A binder for this site on a DUF4440 domain-containing protein from Alphaproteobacteria had to cover a largely nonpolar helix and neighbouring strands and loops, while accommodating the charged side chains among them. The structures and binding outcomes described here were computed predictions, not measurements.

Target sequence: MSFTDRALAEIDGLHRVLQRWFRAEGERDPALVLAHFDPGYTMITTAGTLLTLDVFRAALPGFWGSRPGLVMEIGRETVIHASPGSAVLTYTERQHLNGAVTDRFSTVLMLDRGEAGPAWRHLQETMIA

Starting nanobody, numbered sequentially along the chain: QVQLVETGGGLVQAGGSLRLSCAASGNSPSNFLYGWFRQAPGKQRELVAAIDHNGDIYYADSVKGRFTISRDNTKGSVYLQMNSLKPEDTAVYYCAALDFNATQPFDAYWGRGTQVTVSS

This is the structural model for those sequences.
Amino acid sequence: MSFTDRALAEIDGLHRVLQRWFRAEGERDPALVLAHFDPGYTMITTAGTLLTLDVFRAALPGFWGSRPGLVMEIGRETVIHASPGSAVLTYTERQHLNGAVTDRFSTVLMLDRGEAGPAWRHLQETMIA
Amino acid sequence: QVQLVETGGGLVQAGGSLRLSCAASGNSPSNFLYGWFRQAPGKQRELVAAIDHNGDIYYADSVKGRFTISRDNTKGSVYLQMNSLKPEDTAVYYCAALDFNATQPFDAYWGRGTQVTVSS
């Protein structure tokens, strides 16, 4: 598979890992989640807050089991730009939790790590009203 | 809304100690991560230590074994005990509260900061 094919698949792949984590399913090992990220990872949240990987790492234990029944549905994965070693992709995410539904449009920069799989380098999420 | 006020900063000799306090008001301990960040001139703000509502604790590698974060759930206060201080620890220290609400984007609430200066 090409890097861009792996990057497209990685979007849903990470969300399966995150969904299990939020639901307290499987192994409670932060390394299994953190392995998906480049050390320089940053995220702009739907509230406009810029977060670093260190903040996400610090928050991760508290996320374990914090959203029982969470469903994360990924759609419309699209490569909007690719260069040697990197790609920018967009996707939609619908979350179901406690009878509520929220939608997001997101942009991600991913880096090619060869056999180690794509690394999330930067994420920006926009809430869909 | 969360309001945060830091105290305890100052000037100290290398090898010395300081205790920072963060008074939080208007918040609930549920689903919050409380953290101490620092920013030296010309550098990015970095997470130093954090404690969540379950008591899970994080430390940056540069401060492990020297700094201790704690929280008084009764008062809603968060503390940073800083021992064996080095000149490299000189920065403005900020208390922050990160709200990880599952159905909305989480917000970050920042204090105004307190200066810590470590002289050799």

At the start, the nanobody's framework residues Phe37 and Leu47 lay against target Val55 on the helix. CDR1 and CDR2 met the same helix, while CDR3 extended from it to the surrounding strands and loops. Each mutant was compared with its parent sequence, the best design up to that point.

The first replacement, A102R, changed a CDR3 alanine that rested against target Arg67. Predicted affinity showed no real departure from the parent sequence, which was retained. The arginine formed a salt bridge with target Glu93 but also approached target Arg104, so attraction and repulsion may have cancelled.

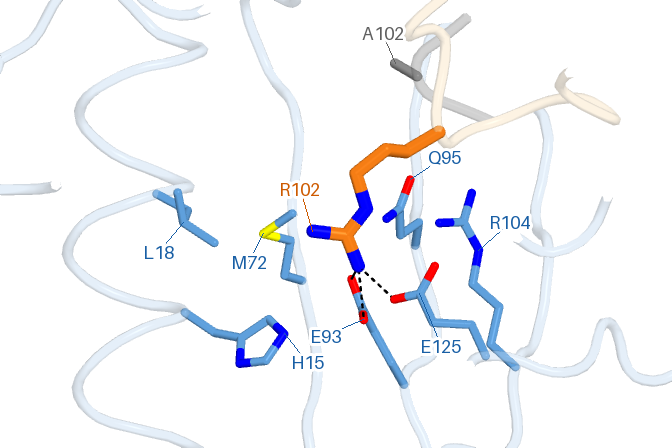
A102R near target Glu93 and Arg104, with the old binder laid onto the new pose, the old side chain gray, the new one orange and target residues blue. Here and below, any dashes link polar atoms that lie close in one sampled model; the text goes by what most predictions agree on, which may be fewer bonds.

L33Y+Y58I replaced the CDR1 leucine touching target Ala58 and Ala59, and the CDR2 tyrosine touching target Arg57 and Ala58. Under this pair, the interface was predicted to become far weaker, and the mutant was dropped. It could not be placed reliably on the target, so contacts offered no explanation, and neither replacement could be blamed alone.

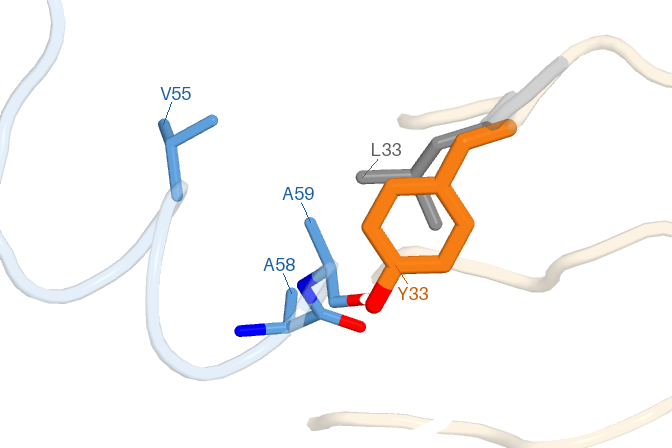
L33Y beside target Val55, Ala58 and Ala59, with the mutant laid onto the earlier design's pose.

D56W+Y58R altered CDR2 at the aspartate lying against target Pro61 and the tyrosine over target Arg57 and Ala58. The modelled effect was a much looser hold, and the parent sequence stood. No dependable binding geometry emerged. The bulk of tryptophan or an added positive charge near target Arg57 might have been responsible.

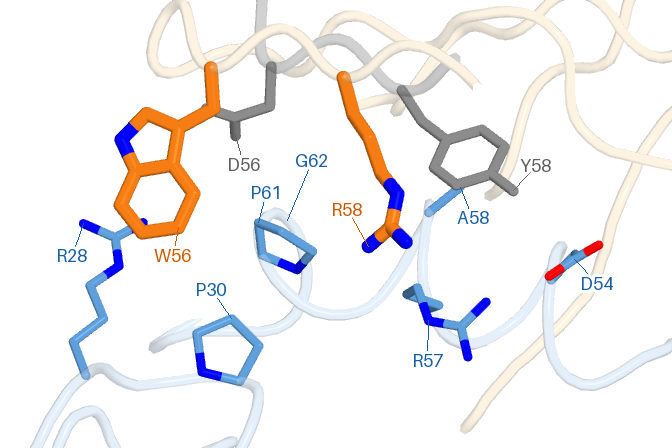
D56W+Y58R with target Asp54, Arg57, Ala58 and Pro61.

D56N turned the same aspartate, next to target Pro61, into its neutral amide. In silico, affinity improved over the parent sequence, and D56N was carried forward. Asparagine kept the proline contact. Elsewhere, the backbone of binder Phe106 gained a hydrogen bond to target Thr45, while binder Asp52 lost its bond to the backbone of target Gly62. A neutral group of similar size probably cost less to desolvate against proline than a carboxylate did.

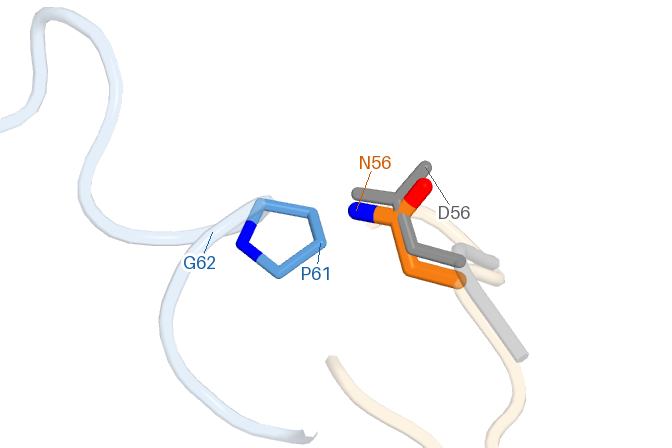
D56N beside target Pro61 and Gly62.

F106A+A108D changed CDR3 where Phe106 touched target Thr45 and Leu51 and Ala108 touched target Thr49. Predicted affinity registered a decline from the parent sequence, and neither replacement was kept. Binder Asp108 hydrogen-bonded to target Thr49, and the backbone bond at binder position 106 moved from target Thr45 to Thr46. Losing the ring's nonpolar packing was a plausible cause, although the aspartate may have contributed.

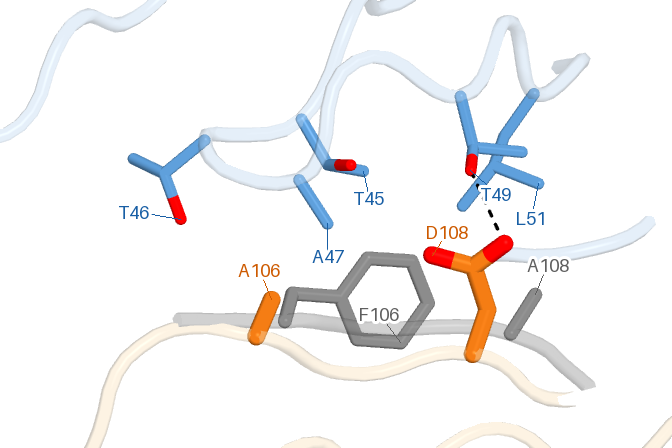
F106A+A108D with target Thr45, Thr46, Thr49 and Leu51.

L98Y enlarged a CDR3 leucine that only grazed target Val55. Under L98Y, the computed interface became stronger, and the mutant became the parent sequence. Tyrosine reached both Leu51 and Val55 of the target, and binder Asp107 gained a hydrogen bond to target Thr49, although binder Phe106 and Ala108 gave up some packing. The broad ring apparently covered a nonpolar patch that leucine could scarcely reach.

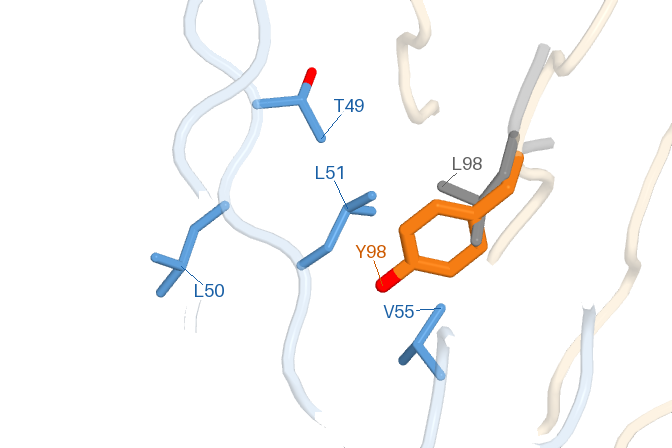
L98Y with target Thr49, Leu51 and Val55.

Y58D put a carboxylate in place of the CDR2 ring resting on target Ala58. The change was predicted to loosen the binder's hold greatly and was discarded. Aspartate formed a salt bridge with target Arg57, but the nanobody shifted, and CDR3 lost contacts with target Thr45, Ala47 and Arg67. The ion pair seemed a poor substitute for a ring that helped seat the binder.

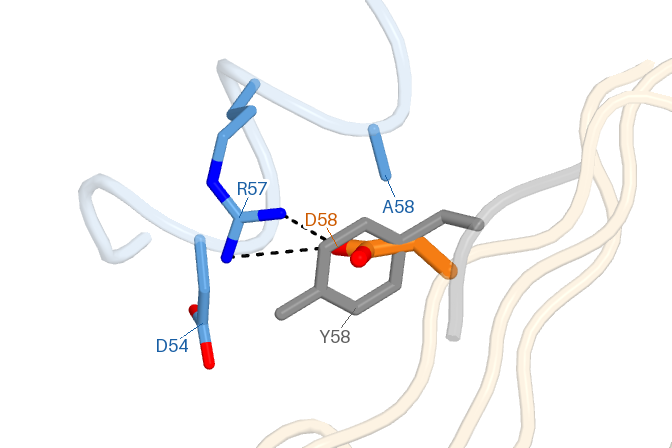
Y58D beside target Asp54, Arg57 and Ala58.

Y98M+N101G replaced the CDR3 tyrosine on target Leu51 and Val55, along with an asparagine that brushed target Arg67. In silico, affinity declined steeply relative to the parent sequence, which stayed in place. Methionine hardly reached target Val55, glycine remained marginal to the interface, and binder Phe106 lost its backbone bond to target Thr45. This fitted a preference for a ring at position 98, but glycine could also have made the loop too flexible.

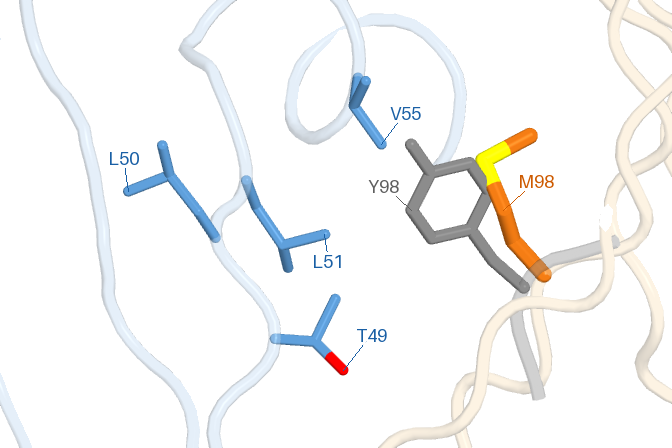
Y98M with target Leu51 and Val55.

N31S shortened a CDR1 asparagine that had no persistent contact with the target. Predicted affinity was essentially that of the parent sequence, so asparagine stayed. Serine found no lasting partner either, which probably explained the indifference.

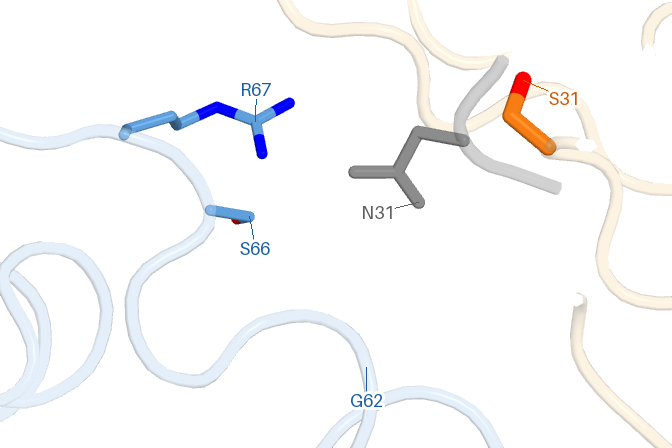
N31S near target Gly62, Ser66 and Arg67.

Y58R, now on its own, exchanged the CDR2 tyrosine on target Ala58 for a cation. Under this replacement, the interface was expected to become far weaker, and tyrosine was retained. Arginine lay against target Arg57 and Ala58, bringing like charges together, and the binder moved, parting its Asn56 from target Pro61. Since either charge fared badly here, loss of the aromatic ring was a likelier common cause than repulsion.

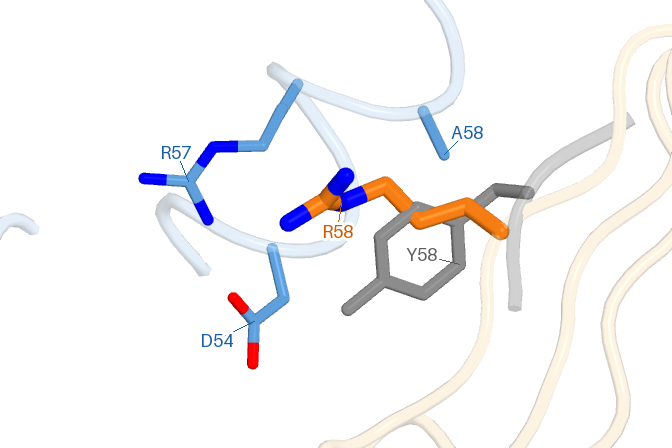
Y58R beside target Asp54, Arg57 and Ala58.

A50L enlarged a CDR2 alanine in glancing contact with target Ala58. The computed effect was a far looser hold, and the replacement was set aside. Leucine did pack against target Val55 and Ala58, but the nanobody was displaced, pulling its Leu33 off target Ala58 and its Asn56 off target Pro61. The larger side chain probably acted as a wedge.

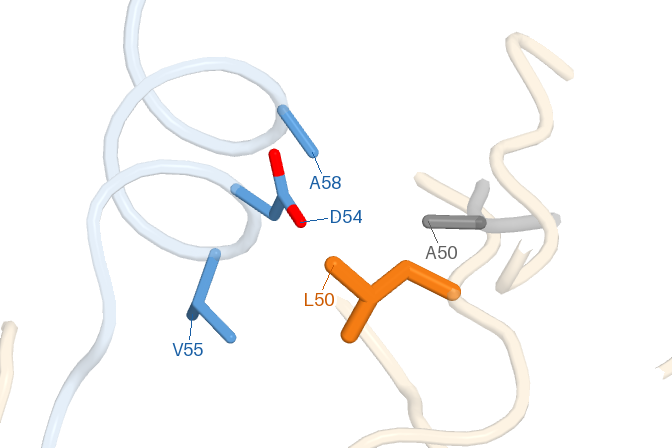
A50L with target Asp54, Val55 and Ala58.

F100L+Q104R altered CDR3 at a phenylalanine lying on target Ala59 and Phe63 and at a glutamine without a regular partner. In silico, affinity rose above that of the parent sequence, and both replacements were adopted. Leucine preserved that packing and the backbone hydrogen bond to target Arg67, and also touched target Gly62, while the new arginine met target Ala47. Hydrogen bonds appeared from binder Asn31, Tyr58 and the Ala102 backbone to target Gly62, Asp54 and Arg67, respectively, though some packing was lost, including that of binder Tyr98 on target Leu51. The binder may have settled more snugly on the helix, but the credit could not be divided between the replacements.

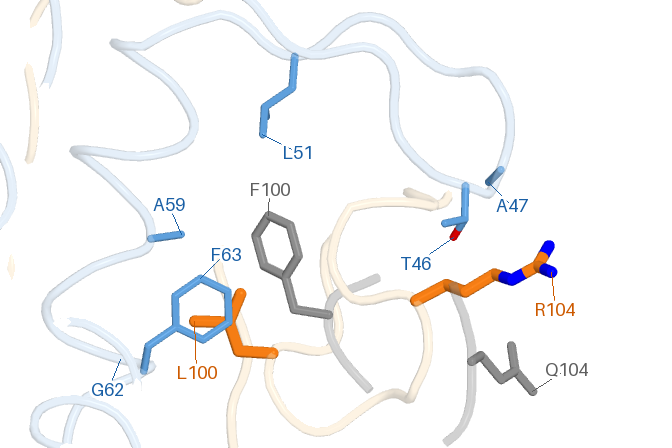
F100L+Q104R with target Ala47, Ala59, Gly62 and Phe63.

L100D+A102D introduced acids into CDR3 at the leucine covering target Ala59, Gly62 and Phe63 and at the alanine whose backbone bonded to target Arg67. Predicted affinity showed a large decline from the parent sequence, and the pair was rejected. Binder Asp100 formed a salt bridge with target Arg67, but its packing on the helix vanished, the pose changed, and binder Asn31 and Tyr58 lost their hydrogen bonds. Charge pairing apparently failed to repay the lost nonpolar contact, although the role of Asp102 was not isolated.

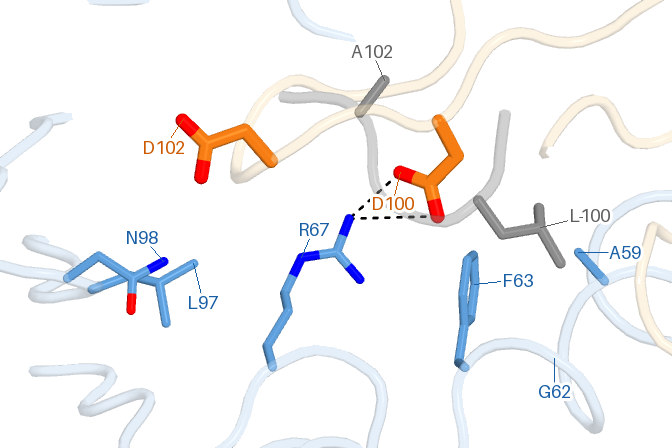
L100D+A102D with target Ala59, Gly62, Phe63 and Arg67.

P105S replaced the CDR3 proline that leaned on target Phe63. Under P105S, the modelled interface became weaker, so proline remained. Serine touched target Ala47 instead, and binder Phe106 traded contact with target Val55 for Thr45. Proline likely supplied both a nonpolar surface and a backbone constraint that positioned its neighbour.

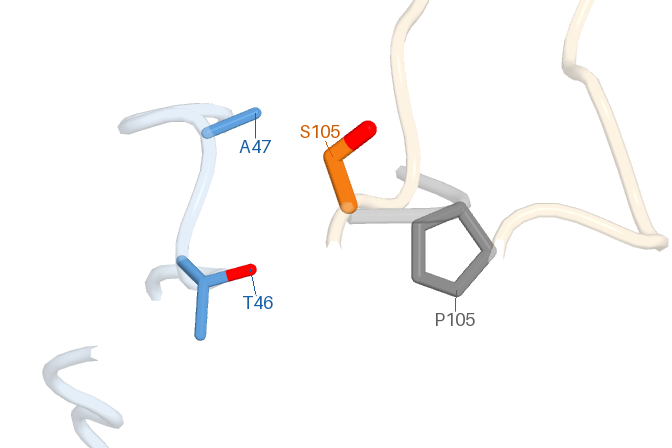
P105S near target Thr46 and Ala47, with the old binder laid onto the new pose.

Y98F removed the hydroxyl from the CDR3 tyrosine on target Val55. The predicted hold was neither appreciably tighter nor looser, and the parent sequence was kept. Phenylalanine made the same contact, suggesting that the ring mattered more than the hydroxyl. New contacts from binder Thr103 and Arg104 brought no evident benefit.

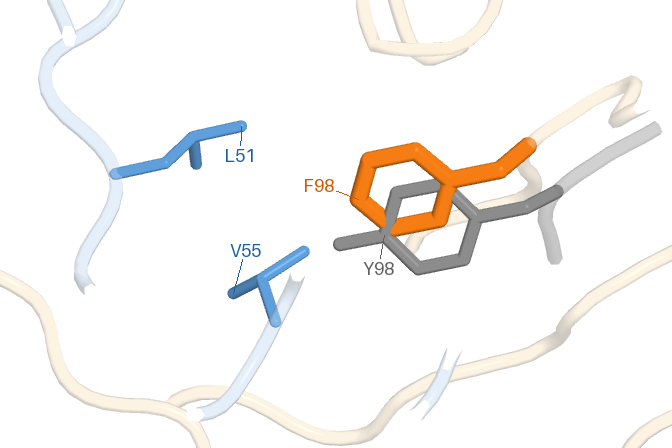
Y98F beside target Leu51 and Val55.

The best design overall carried D56N+L98Y+F100L+Q104R. Its interface was modelled with confidence, and it was predicted to bind far better than the starting nanobody.

Final sequence: QVQLVETGGGLVQAGGSLRLSCAASGNSPSNFLYGWFRQAPGKQRELVAAIDHNGNIYYADSVKGRFTISRDNTKGSVYLQMNSLKPEDTAVYYCAAYDLNATRPFDAYWGRGTQVTVSS

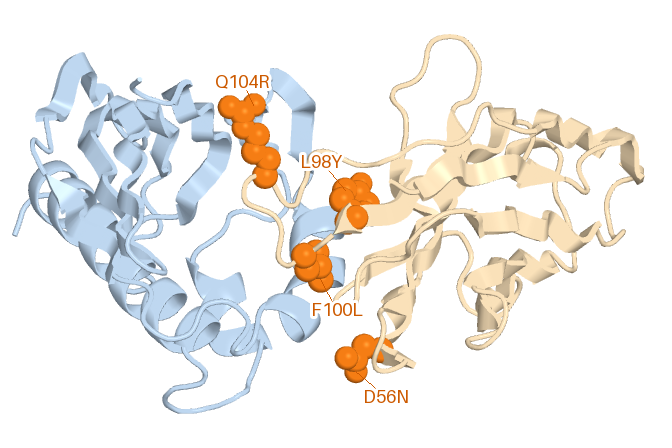
The whole final complex, with the target pale blue, the binder pale orange and side chains that differ from the start as orange spheres.

The predictions favored a binder that covered the target helix with nonpolar side chains: Leu33, Phe37 and Leu47, an aromatic ring at 98, leucine at 100 (tested only with arginine at 104), and Pro105 and Phe106 against target Phe63. In CDR2 they favored a small residue at 50, neutral asparagine at 56 and tyrosine at 58, while target Arg67 was well served by hydrogen bonds from the CDR3 backbone. They disfavored bulk at binder position 50, either charge at 58 and serine in place of Pro105, and they argued against giving up packing on the helix for salt bridges to target Arg57 or Arg67.